Sixteen Problems on a Nanobody for an Anti-Sigma-Factor Antagonist

The target is an anti-sigma-factor antagonist from unclassified Candidatus Kentron, and the binder is a nanobody. The chosen site poses a mixed chemical problem. Most of it is the greasy face of several helices, built from leucine, valine, alanine, isoleucine and phenylalanine, with one exposed tryptophan. Along one side run charged and polar groups: glutamates, an arginine and a glutamine. A binder must cover the greasy part closely and still satisfy the polar edge.

Everything here is computed: a structure prediction model supplies both the poses and the verdicts, and no assay has tested them.

Target sequence: MTEPASMAELQAMGKGKFSLSGELTFTSVASLWRKGEYPFPNTNRVALDLSEVIHSDSAGLALMVEWLRQSKTRDAIIEIHNIPKQMLSLARTAGIDFLLEMPEPKSQE
Starting nanobody: DVQLVESGGGLVQPGGSLRLSCAASESGFLDGALAWYRQGPGEQRELVAVIVAESLTAYADSVKGRFTISRDNAKNMVYLLMSNLRPEDTAVYYCNRFLDGPWGQGTQVTVSS

Residues are numbered sequentially along each chain. In the starting model, the binder's CDR2 lies on the target's helices around Ala62 and Ala94, while its CDR3 reaches Trp33, Glu66 and Arg69. In each problem, the parent sequence is the best design so far.

1. Q: Is V52H, in the binder's CDR2, tolerated without loss of affinity?
A: No, predicted affinity falls sharply, and the parent sequence stands. The parent's Val52 rests against the target's Ala62; with His52 the model finds no pose it trusts. A likely reason is that a polar ring replaces a compact greasy side chain on a greasy surface.

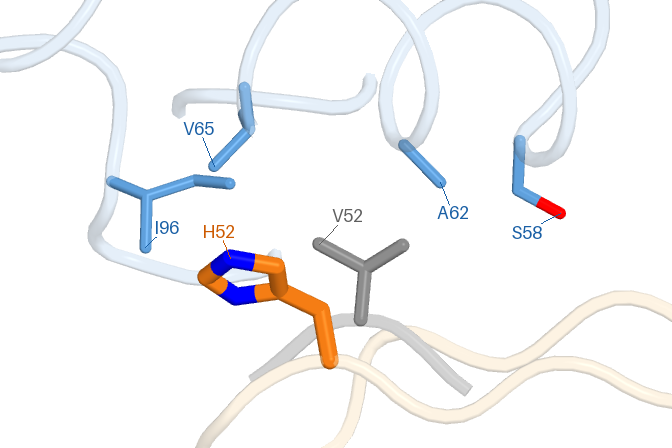
V52H in close-up, old side chain gray, new one orange, with the target's Ser58, Ala62, Val65 and Ile96 in blue. Here and below, any dashes link polar atoms that lie close in one sampled model; the description keeps to bonds found in a majority of the models.

2. Q: If we swap in the D100H variant, in CDR3, does the binder hold onto the target any differently?
A: Yes, it is predicted to hold on better, so His100 is carried forward. This is surprising, because Asp100 forms a salt bridge with the target's Arg69, whereas His100 only lightly touches Trp33, Glu37 and Arg69. The contacts do not explain the gain. Perhaps removing a negative charge near Glu37 helps.

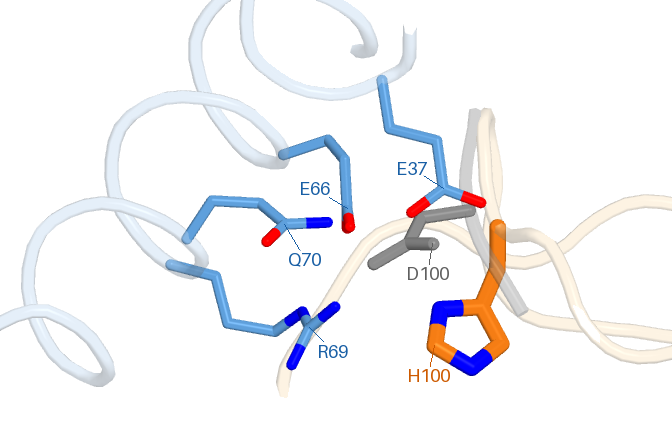
D100H in close-up, with the target's Glu37, Glu66, Arg69 and Gln70.

3. Q: True or false: the L56F variant, changed in CDR2, binds the target less tightly than the parent sequence does.
A: True, it is predicted to bind less tightly, and Leu56 stays. Leu56 packs against the target's Leu90 and Ala94. Phe56 keeps both and adds Thr93, so lost contact is not the explanation. The bulkier ring may simply fit less comfortably here.

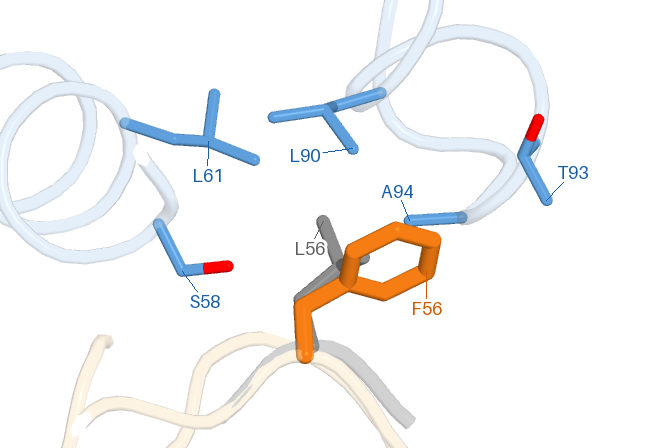
L56F in close-up, with the target's Ser58, Leu61, Leu90, Thr93 and Ala94.

4. Q: What happens to binding of the target when the binder carries L56I?
A: Binding probably stays level, and the parent sequence is kept. Ile56 holds its contact with the target's Ala94 but trades Leu90 for Ser58. The two side chains are equally greasy and the same size, which plausibly explains why the exchange costs so little.

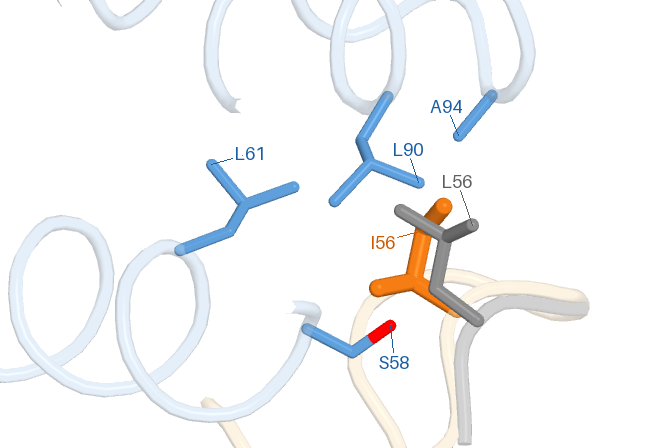
L56I in close-up, with the target's Ser58, Leu61, Leu90 and Ala94.

5. Q: Is A33W, in CDR1, tolerated without loss of affinity?
A: No, a large loss is predicted, and Ala33 stays. Ala33 is a small residue sitting against the target's Ala62. With Trp33 in the binder, no trustworthy pose emerges. The probable trouble is size: a large double ring is asked to occupy a place that held a single methyl group.

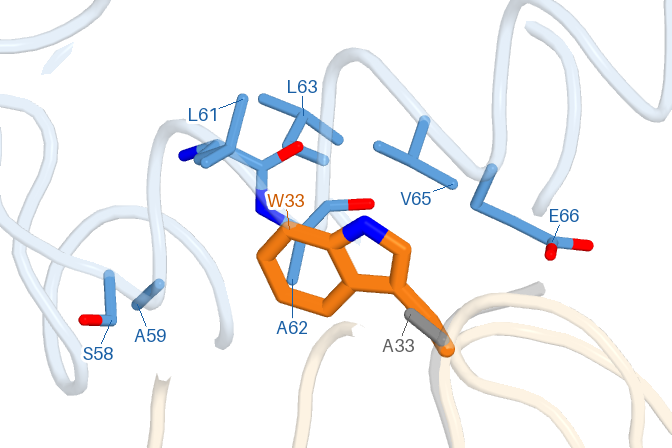
A33W laid onto the earlier design's pose, with the target's Ser58, Ala59, Leu61, Ala62, Leu63, Val65 and Glu66.

6. Q: If we swap in the A53W/R97Q/F98H variant, with one mutation in CDR2 and two in CDR3, does the binder hold onto the target any differently?
A: Yes, it is predicted to lose its hold badly, and none of the three is kept. In the parent sequence, Ala53 grazes the target's Ala94 and Ile96, Arg97 lies along Arg69 despite their like charges, and Phe98 packs against Val29, Ala62 and Leu63. The variant has no reliable pose, so the blame cannot be divided among the mutations.

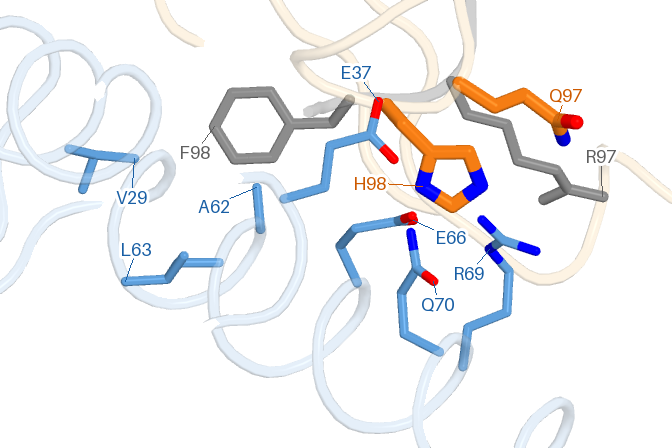
F98H and R97Q laid onto the earlier design's pose, with the target's Val29, Glu37, Ala62, Leu63, Glu66, Arg69 and Gln70.

7. Q: True or false: the G101N variant, changed in CDR3, binds the target less tightly than the parent sequence does.
A: False; it is predicted to bind more tightly, and Asn101 is carried forward. Gly101 offers only a backbone hydrogen bond to the target's Glu37. Asn101 keeps that bond and adds another to the same residue, and the neighboring His100 now hydrogen-bonds to Glu66. A polar amide plausibly suits this acidic edge better than no side chain at all.

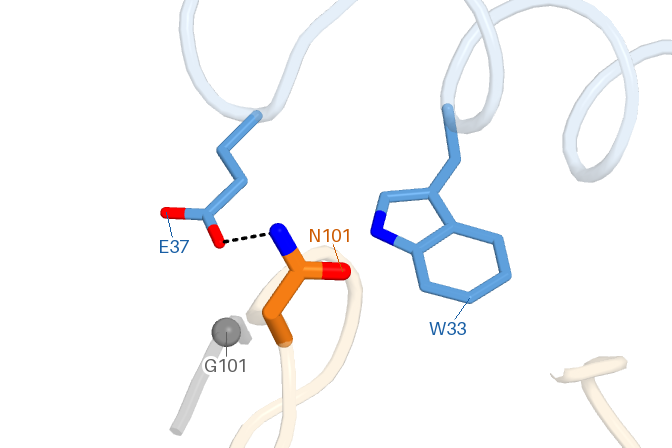
G101N in close-up, with the target's Trp33 and Glu37.

8. Q: What happens to binding of the target when the binder carries A53R/Y59R, both in CDR2?
A: Binding probably improves, and both arginines are carried forward. Ala53 merely grazes the target's Ala94 and Ile96, while Arg53 packs against Ile96, Phe98 and Leu99. Position 59 brushes Phe26 before and after. The long, partly greasy arm of Arg53 may explain the gain, but neither mutation is tested alone.

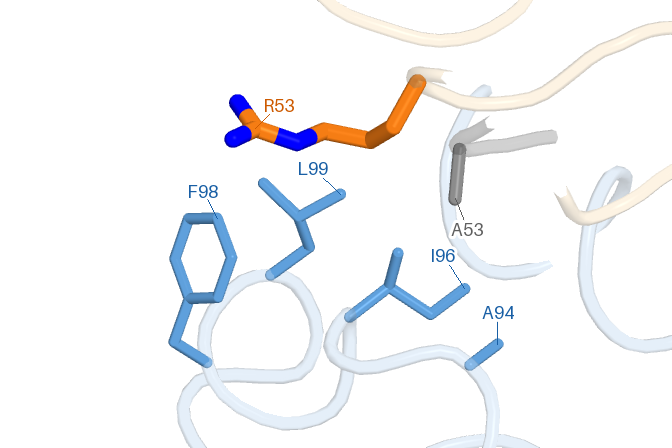
A53R in close-up, with the target's Ala94, Ile96, Phe98 and Leu99.

9. Q: Is V52I, in CDR2, tolerated without loss of affinity?
A: No, predicted affinity drops heavily, and Val52 remains. In the current parent, Val52 packs against the target's Ala62, Val65 and Ile96. Ile52 keeps Ala62 and gains Leu61 but loses the other two. Both side chains are greasy, so the likely issue is fit: the extra carbon seems to shift the packing in this setting.

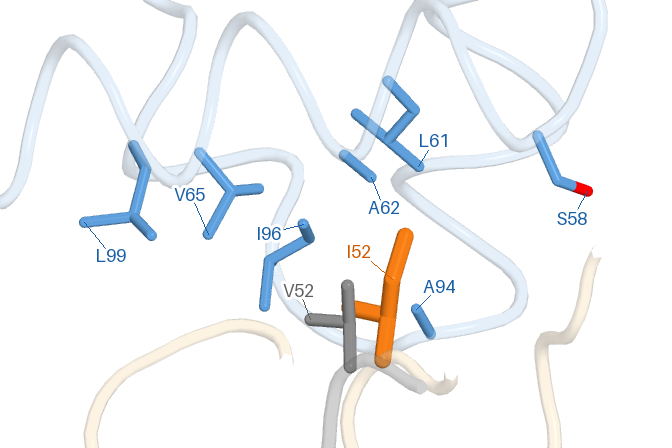
V52I in close-up, with the target's Ser58, Leu61, Ala62, Val65, Ala94, Ile96 and Leu99.

10. Q: If we swap in the F98L variant, in CDR3, does the binder hold onto the target any differently?
A: Yes, it is predicted to lose much of its hold, and Phe98 stays. Phe98 packs against the target's Val29 and Ala62; with Leu98 the model settles on no dependable pose. Leucine is greasy too, so greasiness alone seems insufficient. The site probably needs the larger, flat ring.

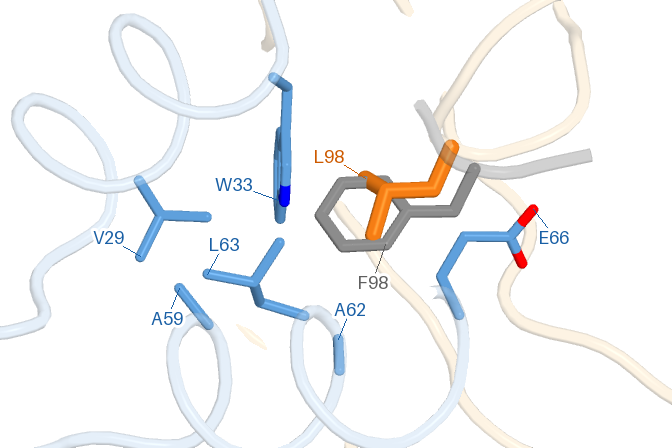
F98L in close-up, with the target's Val29, Trp33, Ala59, Ala62, Leu63 and Glu66.

11. Q: True or false: the L56Y variant, changed in CDR2, binds the target less tightly than the parent sequence does.
A: True, it is predicted to bind far less tightly, and Leu56 is retained. Leu56 touches the target's Ser58, Leu61 and Ala94; Tyr56 keeps the last two but gives up Ser58. As with phenylalanine in problem 3, a bulky ring seems to sit poorly here while its surroundings are unchanged.

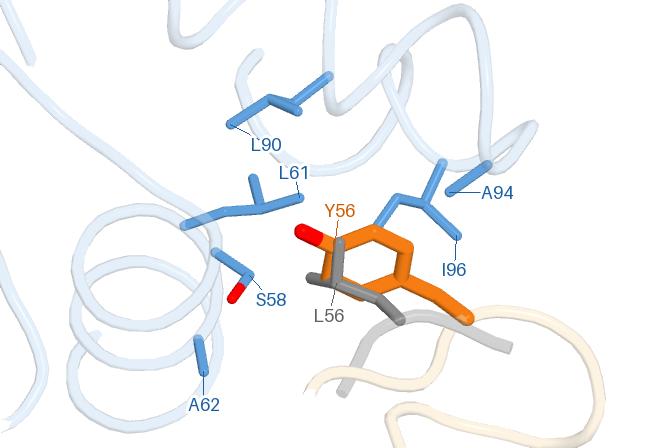
L56Y in close-up, with the target's Ser58, Leu61, Ala62, Leu90, Ala94 and Ile96.

12. Q: What happens to binding of the target when the binder carries L99E, in CDR3?
A: Binding probably deteriorates severely, and the parent sequence is unchanged. The binder's Leu99 packs against the target's Trp33, Leu63 and Glu66. Glu99 gives up all three for one hydrogen bond to Gln70. A charged group is a poor stand-in for a greasy one, and this one also joins an edge that is already acidic.

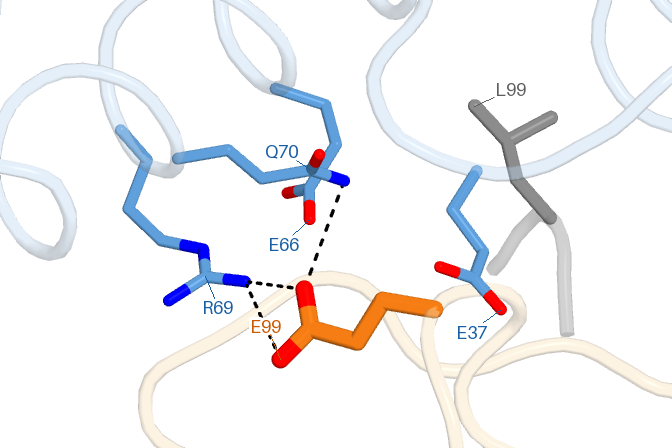
L99E, with the old binder laid onto the new pose and the target's Glu37, Glu66, Arg69 and Gln70.

13. Q: Is T57Y/L99S, pairing a CDR2 mutation with a CDR3 one, tolerated without loss of affinity?
A: No, a steep loss is predicted, and neither is kept. Thr57 makes a backbone hydrogen bond to the target's Ser58 that Tyr57 lacks. Ser99 gains hydrogen bonds to Glu66 and Arg69 but no longer packs against Leu63. Small, polar serine probably replaces leucine's greasy cover poorly, though the pair leaves each share of the damage unknown.

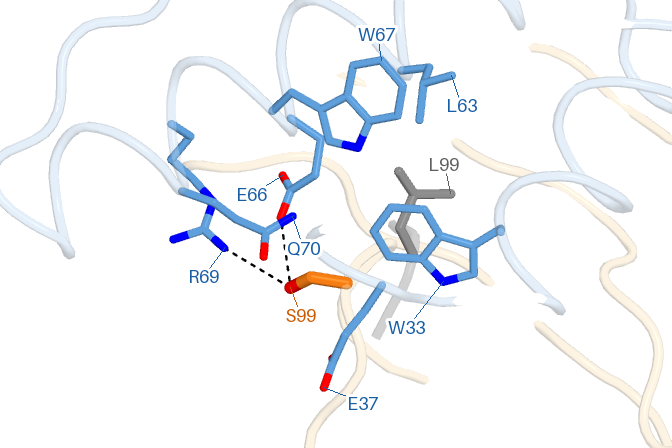
L99S in close-up, with the target's Trp33, Glu37, Leu63, Glu66, Trp67, Arg69 and Gln70.

14. Q: If we swap in the F98Q variant, does the binder hold onto the target any differently?
A: Yes, its predicted hold weakens greatly, and Phe98 stays again. Gln98 leaves the target's Val29 and Ala62 for Trp33 and Glu66, and the binder's Leu99 is displaced from those same two residues. A polar, non-aromatic chain is presumably ill suited to the greasy spot that Phe98 fills.

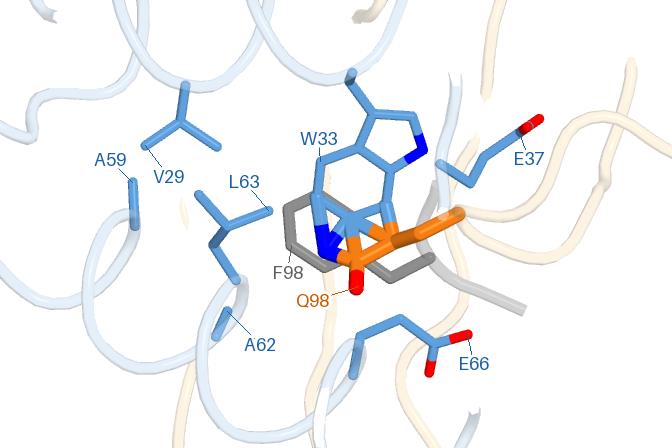
F98Q in close-up, with the target's Val29, Trp33, Glu37, Ala59, Ala62, Leu63 and Glu66.

15. Q: True or false: the V52I/L56Y/R59L variant, with all three mutations in CDR2, binds the target less tightly than the parent sequence does.
A: True, it is predicted to bind much less tightly, and the parent sequence stands. Ile52 again loses the target's Val65 and Ile96. Tyr56 now hydrogen-bonds to Ser58 but drops Leu61, and Leu59 only brushes Phe26, as Arg59 does. His100 also loses its hydrogen bond to Glu66. The new bond evidently does not compensate, but no single mutation can be blamed.

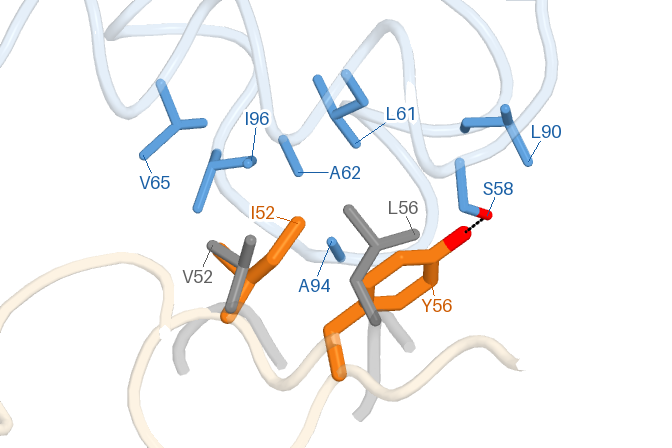
L56Y and V52I in close-up, with the target's Ser58, Leu61, Ala62, Val65, Leu90, Ala94 and Ile96.

16. Q: What happens to binding of the target when the binder carries V52I/L56Y/A58D, again all in CDR2?
A: Binding probably improves, and all three are carried forward. Ile52 now touches the target's Leu61, Ala62 and Val65. Tyr56 packs against Ser58 and Ala94 and hydrogen-bonds to Ser58, as does Asp58, where Ala58 could only pack. V52I and L56Y each fare badly alone, so Asp58 may make them acceptable, perhaps through its polar bond to serine. A58D is never tried by itself.

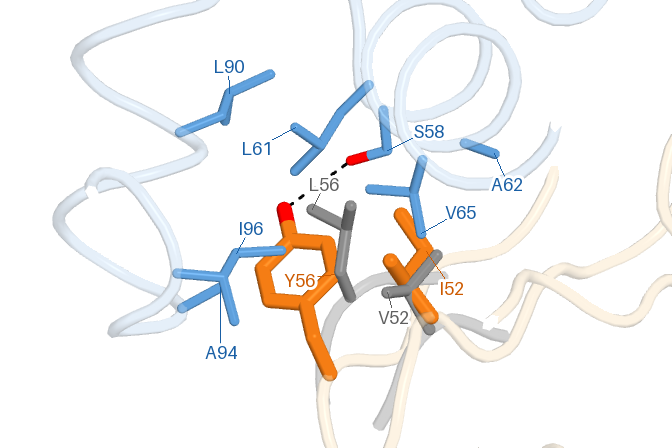
L56Y and V52I in close-up, with the target's Ser58, Leu61, Ala62, Val65, Leu90, Ala94 and Ile96.

The best design overall is the one from problem 16. It carries V52I/A53R/L56Y/A58D/Y59R/D100H/G101N and is predicted to bind far better than the starting nanobody.

Final nanobody: DVQLVESGGGLVQPGGSLRLSCAASESGFLDGALAWYRQGPGEQRELVAVIIRESYTDRADSVKGRFTISRDNAKNMVYLLMSNLRPEDTAVYYCNRFLHNPWGQGTQVTVSS

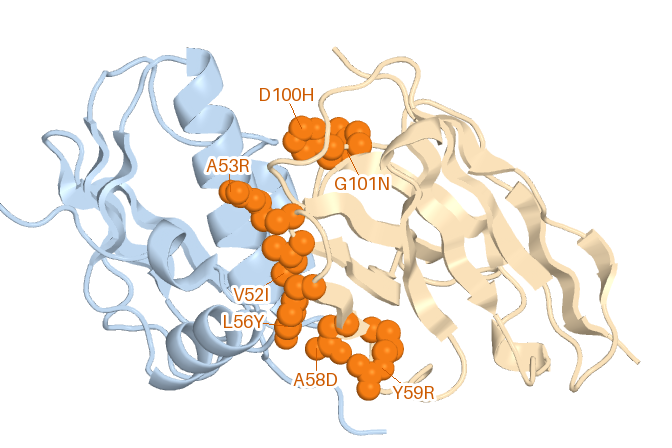
The whole final complex, target pale blue and binder pale orange, with side chains that differ from the start as orange spheres.

What does this target want from a binder? The predictions favor an aromatic Phe98 over the greasy center near the target's Val29, Ala62 and Leu63; leucine and glutamine both fail there. They favor a greasy residue at 99, since glutamate fails alone and serine fails alongside T57Y. Position 33 should stay small beside Ala62, as tryptophan is rejected.

CDR2 works as a unit. At 52, histidine fails, and isoleucine succeeds only in the company of Tyr56 and Asp58. At 56, leucine and isoleucine are interchangeable in the early background, while aromatic rings do poorly until that same trio appears. Arg53 offers a long arm to Ile96 and its neighbors, though its benefit is not separated from that of Arg59.

Along the acidic edge, polar uncharged or weakly basic groups look best: Asn101 for Glu37, and His100 for Glu66 and Gln70. The advice is to avoid polar replacements in the greasy center, bulk at position 33, and judging a CDR2 mutation without its neighbors.